# Minibinder design against an N-acetyltransferase domain-containing protein

Target sequence: MSKLEIDWSQALPIHMESLAELRAVVLRDDLTRLGRFDEYKVRQRFRDAFEPNDTWLIEVEGKIAGCVALKPDTNDYTLEHFYIDPVYQGQGIGSQTLEQLLAQSHLQNKVVHLNVLQGSPARRLYERFGFTLDREDEVDIFMSRTI

Starting minibinder: NKEELLKEFKSQIKSQILEFQFWLKMTVKYYKKHNKSVEALLKKFEEQAEVKKKRIDKIVKKYKEKLK

A model of the two together, with the target as the first chain:
């Protein structure tokens, strides 16, 4: 059965604060479990790293459902800031976003890197999309896939 | 080594071109769906073209240094 249609729009500087808030909402439980949740730092780390030109908003029926960023590096890409608003979770939007993202022509034959927090349910999603473990520490799991 | 550097350079430039193409496709689709004006789209295109120019300039500078 067809899923909800997602639309892509480029993030703008004005989205910084709303996306910083989204990061805090999405990562609260995982960071709290790891003893690392800080109200200011979770938002400030997003503000510091936010690059609108590398960031897409994911919209469903005219509303912002989430975001995703692809940061280019020398010969690779880093997928980061992939957040889906809890209101929209469980509806396949994350899977559809990742499917469309990884199908882009410029990623073919490139390595995409990412990290997830230890214990995050997002790890299963990335494994389903062919990402494999590169390394891990007490906080992060680092994964990659050659597209 | 010089041949390999040229191959890397070409790959990085190609990636920028393909990224811009994707951006244009999605942005035009978005503007059409939301009935935004052609003037607004053209202004957005000018802004994004400048972003791409800066990224390409960085790549060119990088490989000029590597080939010295």
């Amino acid at each position: 059965m067809s899923k909800l249609e997602i639309d892509w729009s480029q993030a703008l500087p004005i989205h910084m604060e709303s996306l910083a808030e989204l990061r805090a909402v999405v990562l609260r439980d995982d960071l709290t479990r790891l003893g690392r949740f800080d109200e200011y730092k979770v938002r400030q780390r997003f503000r510091d790293a936010f690059e609108p030109n590398d960031t897409w908003l994911i919209e469903v029926e005219g509303k912002i459902a989430g975001c995703v960023a692809l940061k280019p590096d020398t010969n690779d890409y880093t997928l980061e800031h992939f957040y889906i608003d809890p209101v929209y979770q469980g509806q396949g939007i994350g899977s559809q976003t990742l499917e469309q993202l990884l199908a882009q022509s410029h990623l073919q034959n490139k390595v995409v890197h990412l990290n997830v927090l230890q214990g995050s349910p997002a790890r299963r999603l990335y494994e389903r999309f062919g990402f494999t473990l590169d390394r891990e520490d007490e906080v992060d799991i680092f994964m990659s896939r050659t597209i | 080594n010089k041949e390999e550097l040229l191959k890397e350079f070409k790959s990085q430039i190609k990636s920028q071109i393909l990224e811009f193409q994707f951006w244009l496709k999605m942005t035009v689709k978005y503007y059409k769906k939301h009935n935004k004006s052609v003037e607004a789209l053209l202004k957005k295109f000018e802004e994004q073209a400048e972003v791409k120019k800066k990224r390409i300039d960085k790549i060119v500078k990088k490989y000029k240094e590597k080939l010295k």

All structures and binding outcomes described here were computed, not measured.

## The first helix and target Trp56

The first candidate combined F22H and M26I and was predicted to bind worse than the starting design. On the binder's first helix, Phe22 had rested against target Trp56 and Gln104, and Met26 against target Trp8 and Trp56. The candidate could not be placed reliably on the target. A polar histidine and a shorter, branched isoleucine may have covered those tryptophans poorly. The starting design remained the incumbent, the best so far.

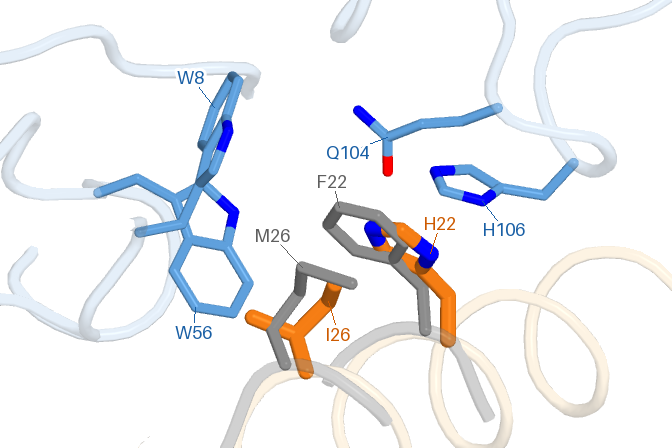
F22H and M26I near target Trp8, Trp56 and Gln104, with old side chains in gray, new ones in orange and target residues in blue. Here and below, any dashes link polar atoms that lie close in one sampled model; a bond that most other predictions lack is treated as absent in the text.

With E19G and Y30W, computed binding was about unchanged, and neither replacement was kept. Glycine gave up binder Glu19's hydrogen bond to target Tyr77 and most of its contact with His106. Binder Trp30, like the tyrosine, lay against target Ser9 and hydrogen-bonded to Glu59. New hydrogen bonds, from binder Ser15 to target Tyr77 and binder Lys62 to target Thr74, may have offset the loss.

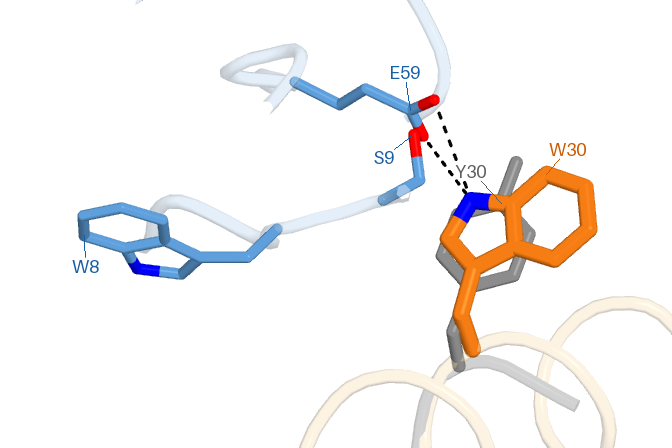
Y30W beside target Trp8, Ser9 and Glu59.

The candidate carrying L18H and W23Q was expected to be a much weaker binder. Binder Leu18 had leaned on target Ser105 and His106, while binder Trp23 lay against target Trp56 and hydrogen-bonded to Gln10. No dependable binding geometry emerged. Both replacements exchanged nonpolar surface for polar groups, a plausible cost, though their shares could not be separated.

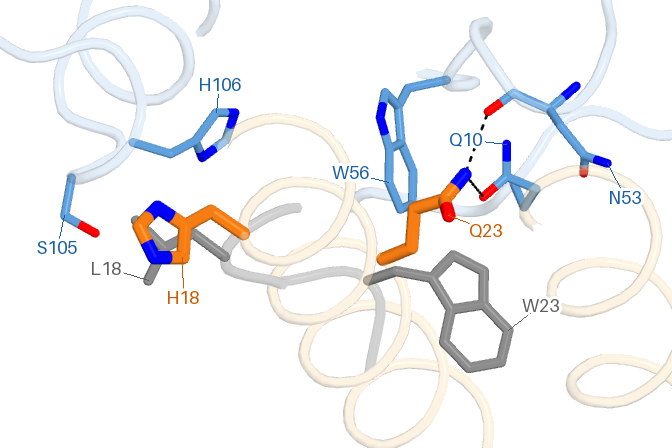
W23Q and L18H with target Gln10, Trp56, Ser105 and His106.

F22W and K44R together were predicted to strengthen binding, and this candidate became the incumbent. Binder Trp22 kept the phenylalanine's contacts with target Trp56 and Gln104 and also reached Trp8. On the second helix, Arg44 only grazed target Gln10 and Leu12, as the lysine had. The larger ring was the likelier source of the gain, which came even though binder Glu19 no longer rested against target Tyr77.

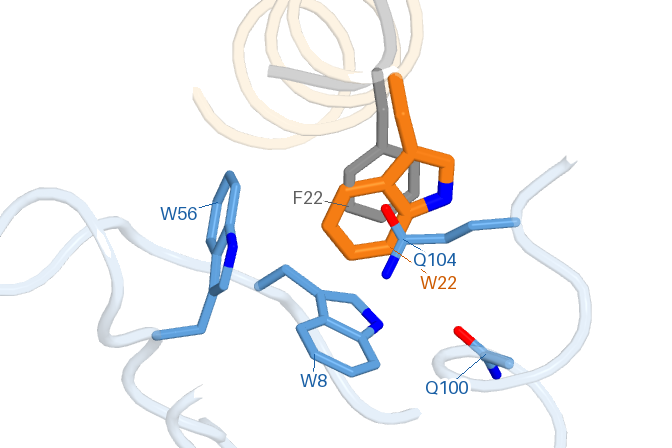
F22W among target Trp8, Trp56, Gln100 and Gln104.

## Target His106 and Lys110

Computed binding went up with Q12L and S15D, and both were carried forward. Binder Ser15 had only brushed target Tyr77, His106 and Lys110, whereas Asp15 settled against His106 and formed a salt bridge with Lys110. Binder position 12 stayed peripheral, its leucine just skimming target Asn75. The new charge pair therefore offered the more convincing explanation.

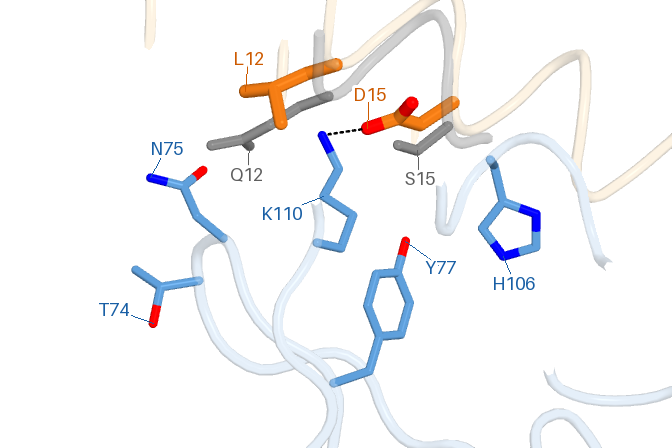
S15D and Q12L near target Thr74, Asn75, His106 and Lys110.

For L18F with R44E, predicted affinity was much lower. Binder Phe18 retained the leucine's contact with target His106 but lost Ser105. Binder Arg44, which in this incumbent lay against target Leu12, gave way to a glutamate that hardly reached Gln10. A poorly fitting ring, an added negative charge near an acidic stretch of the target, or both could have been responsible.

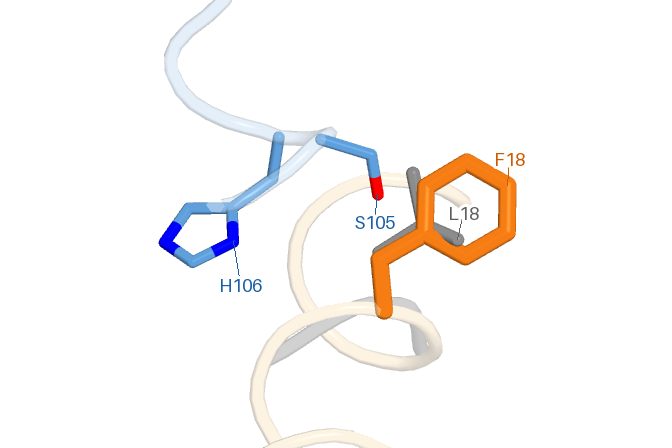
L18F beside target Ser105 and His106.

The pairing of D15E and W22L was predicted to bind far worse, and its position on the target was uncertain. Glutamate preserved the charge that binder Asp15 offered target Lys110, but on a longer arm. Leucine lacked the broad ring with which binder Trp22 spanned target Trp8, Trp56 and Gln104. That loss might have been enough alone, so the candidate said little about glutamate.

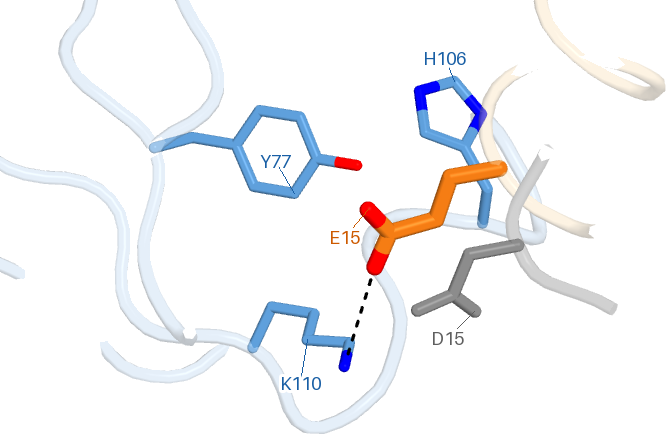
D15E near target Tyr77, His106 and Lys110.

## The target strand from Asp7 to Gln10

The candidate with Y30T and Q48R was expected to be a stronger binder and became the incumbent. Binder Tyr30 had contacted target Ser9 and Glu59; the smaller threonine instead sat against Asp7 and hydrogen-bonded to the backbone of Trp8. Binder His34 also gained a hydrogen bond to target Asp7.

On the second helix, Gln48 had by then been only loosely in touch with target Gln10 and Asn53. Arginine, longer and rich in donors, hydrogen-bonded to Gln10 and the Asn53 backbone. Either replacement could have contributed.

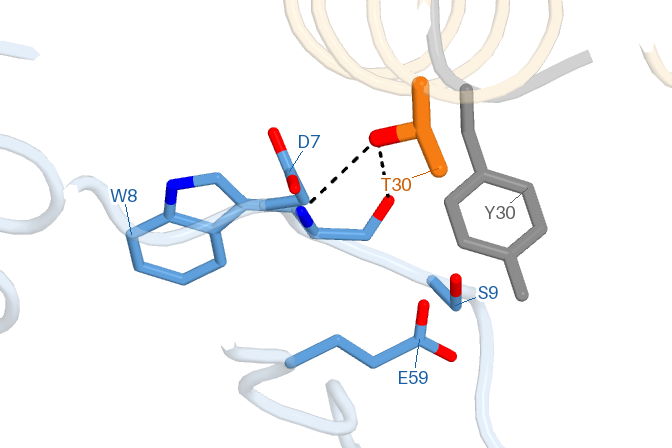
Y30T alongside target Asp7, Trp8, Ser9 and Glu59.

T30N and R44L left predicted affinity essentially level, and the incumbent stood. Binder Asn30 kept the hydrogen bond to the target Trp8 backbone and added one to Glu59, but it left Asp7, as did the hydrogen bond from binder His34. Binder Leu44 made only glancing contact with target Gln10 and Leu12. Position 30 seemed to accept another small polar residue, and Arg44 did not appear essential.

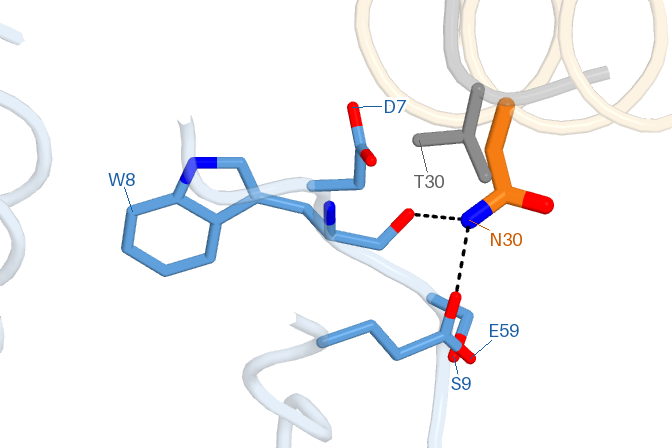
T30N alongside target Asp7, Trp8, Ser9 and Glu59.

## Around target Trp8, Trp56 and His106

Computed binding fell steeply with E19Y and W22T, and no credible arrangement of the complex was found. Binder Glu19 had lain against target His106, and Trp22 against target Trp8, Trp56 and Gln104. Threonine was probably too small to cover the tryptophan's patch, which obscured any effect of the tyrosine.

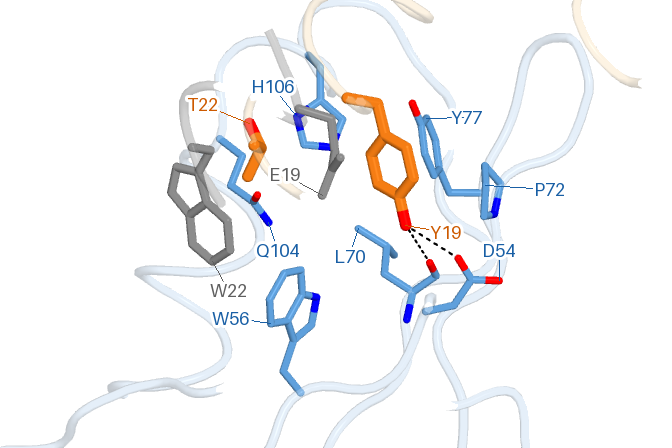
E19Y and W22T near target Trp56, Tyr77, Gln104 and His106.

E19K with K33A was predicted to weaken binding greatly, again leaving the binder's placement unresolved. Alanine could not reproduce binder Lys33's salt bridge with target Asp7, and lysine reversed the charge beside target His106. Since glycine at binder position 19 had been tolerated in an earlier background, the lost salt bridge or the added positive charge seemed likelier causes than removal of the glutamate itself.

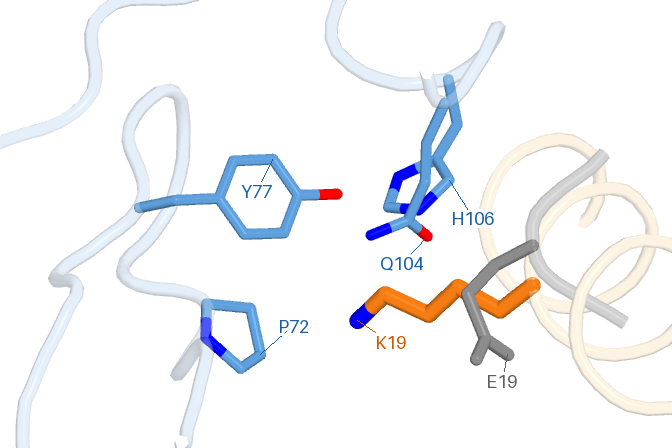
E19K near target Pro72, Tyr77, Gln104 and His106.

Predicted affinity was far lower for W22F with K52Y. Binder Phe22 still met target Trp56 and Gln104 but no longer reached Trp8. Neither lysine nor tyrosine at binder position 52 touched the target consistently. This mirrored the earlier F22W result and strengthened the inference that reaching Trp8 mattered, although an effect of Tyr52 on the binder itself remained possible.

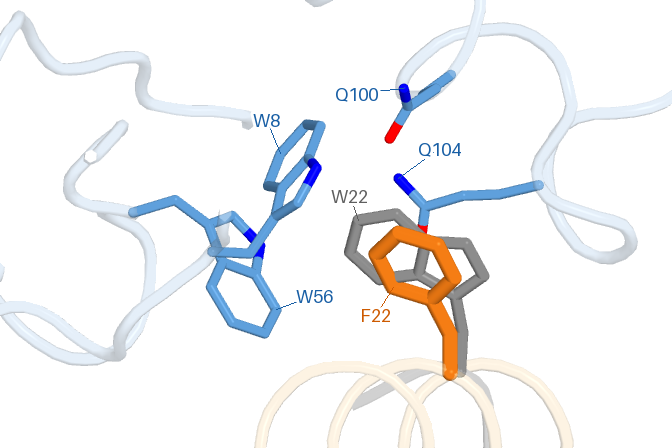
W22F among target Trp8, Trp56, Gln100 and Gln104.

The candidate bearing M26L and R55K was expected to be a far weaker binder. Binder Leu26 touched target Trp8 and Trp56 just as methionine had, and binder Lys55 preserved the salt bridge with target Asp54. The contacts did not explain the drop. Methionine's flexibility or arginine's broad charged group may have given a closer fit.

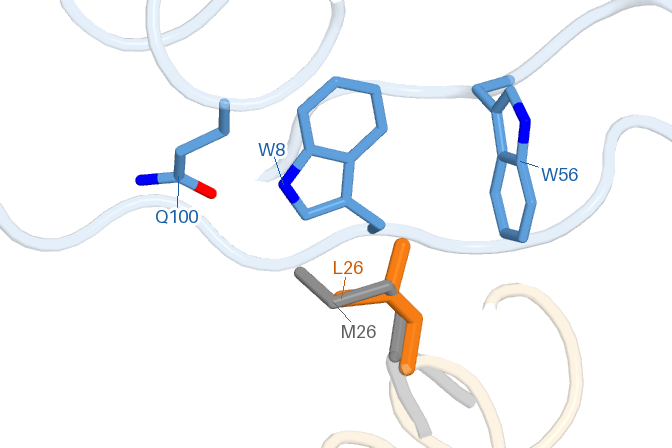
M26L beside target Trp8, Trp56 and Gln100.

## The Lys110 and Gln10 sides of the interface

With D15A and R48Y, computed binding went down sharply. Binder Ala15 lost the salt bridge with target Lys110 and most contact with His106. Binder Tyr48 lay against target Gln10 without the arginine's hydrogen bonds. Binder Ser11 gained a hydrogen bond to target Lys110, and binder His34 switched from target Asp7 to Glu59, but these apparently did not compensate.

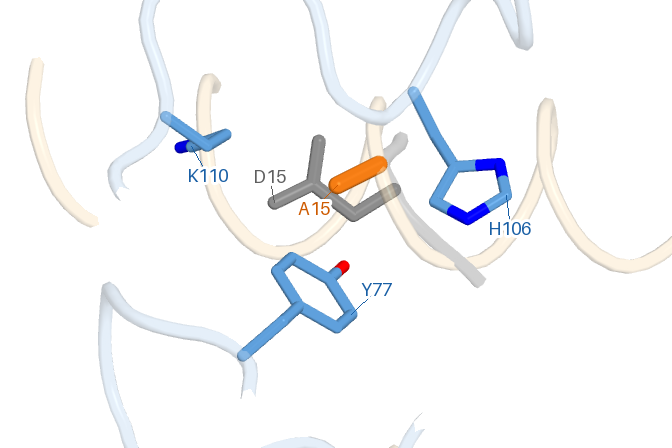
D15A near target Tyr77, His106 and Lys110.

Combining L18H and W22S was predicted to weaken binding severely. Binder Ser22 made no lasting contact with the target, vacating the patch at Trp8, Trp56 and Gln104, while binder His18 scarcely met target His106, where leucine had rested. The result again suggested that this face of the helix needed substantial nonpolar side chains.

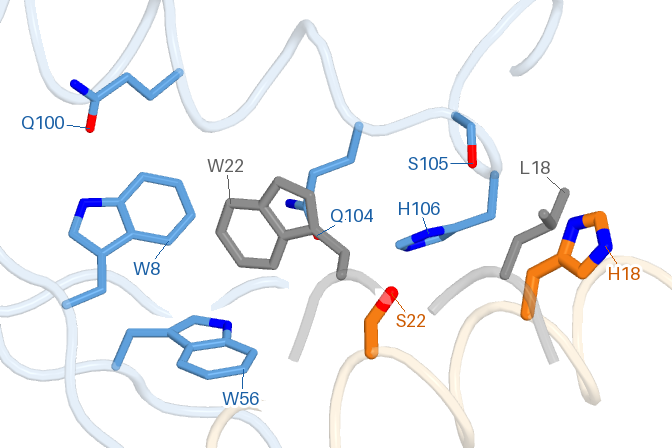
W22S and L18H with target Trp8, Trp56, Gln104 and His106.

The D15Y and R48N candidate was predicted to bind much worse. Binder Tyr15 lay against target His106 and Lys110 but had no charge for a salt bridge. Binder Asn48 kept a hydrogen bond to target Gln10 and lost the one to the Asn53 backbone. Merely staying in contact at these sites seemed insufficient.

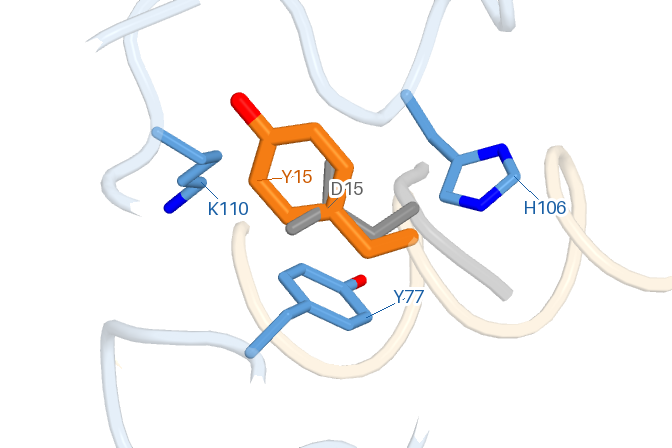
D15Y near target Tyr77, His106 and Lys110.

D15S and R48Q restored two starting residues, and predicted affinity was much lower. Binder Ser15 only brushed target Tyr77, His106 and Lys110, and binder Gln48 was similarly loose at target Gln10 and Asn53. This supported the joint value of Asp15 and Arg48, but because they were always removed together, neither could be given the larger share.

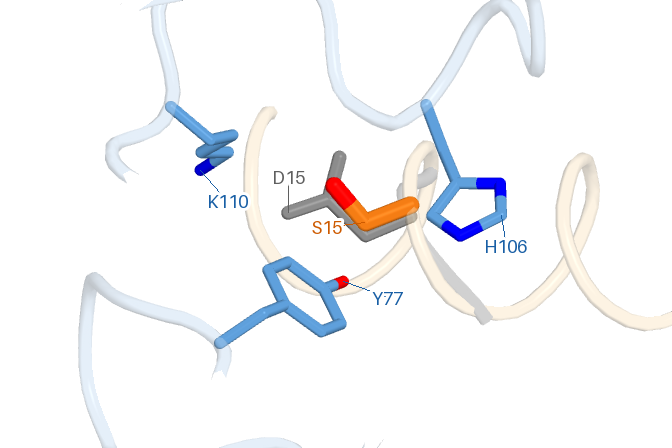
D15S near target Tyr77, His106 and Lys110.

Computed binding went down with L18Y and R44S. Binder Tyr18 only skimmed target Ser105 and His106, despite being larger than the leucine that had rested on His106. Binder Ser44 lost the arginine's contact with target Leu12. Given the earlier tolerance of R44L, a poor fit at position 18 was a reasonable suspect, though serine might also have been too short.

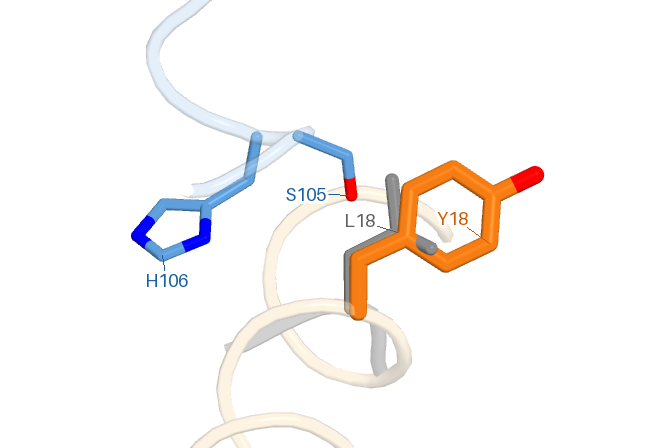
L18Y beside target Ser105 and His106.

## The resulting design

The best design overall was the incumbent established by Y30T and Q48R, which also carried Q12L, S15D, F22W and K44R. It was predicted to bind far better than the starting design, with a confidently modelled interface.

Final minibinder: NKEELLKEFKSLIKDQILEFQWWLKMTVKTYKKHNKSVEALLKRFEERAEVKKKRIDKIVKKYKEKLK

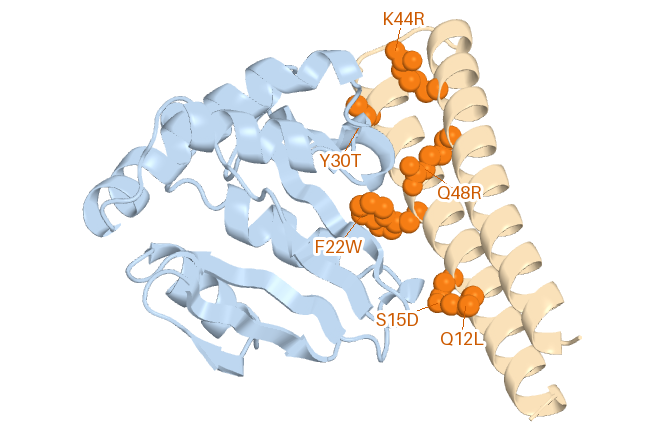
The whole final complex, with the target in pale blue, the binder in pale orange and side chains that differ from the start as orange spheres.

## What this target wants from a binder

The predictions favored a nonpolar core over target Trp8 and Trp56. Its best-supported member was tryptophan at binder position 22, which reached both rings and Gln104. Binder Trp23 and Met26 completed the core, and Leu18 rested against target His106.

Around that core, the predictions favored specific polar partners. Binder Asp15 paired with target Lys110, and binder Arg48 hydrogen-bonded to target Gln10 and the Asn53 backbone. At binder position 30, threonine or asparagine reached the target Trp8 backbone. Binder Lys33 and Arg55 formed salt bridges with target Asp7 and Asp54, respectively. Binder positions 12 and 44 appeared less central.

Every replacement was tested with a partner, so these preferences remain inferences. On that evidence, the predictions argued against smaller side chains at binder position 22, rings at 18, a positive charge at 19, and giving up the charges at 15, 33 and 48. They also counselled care with conservative replacements at 26 and 55, where keeping the same contacts did not preserve computed binding.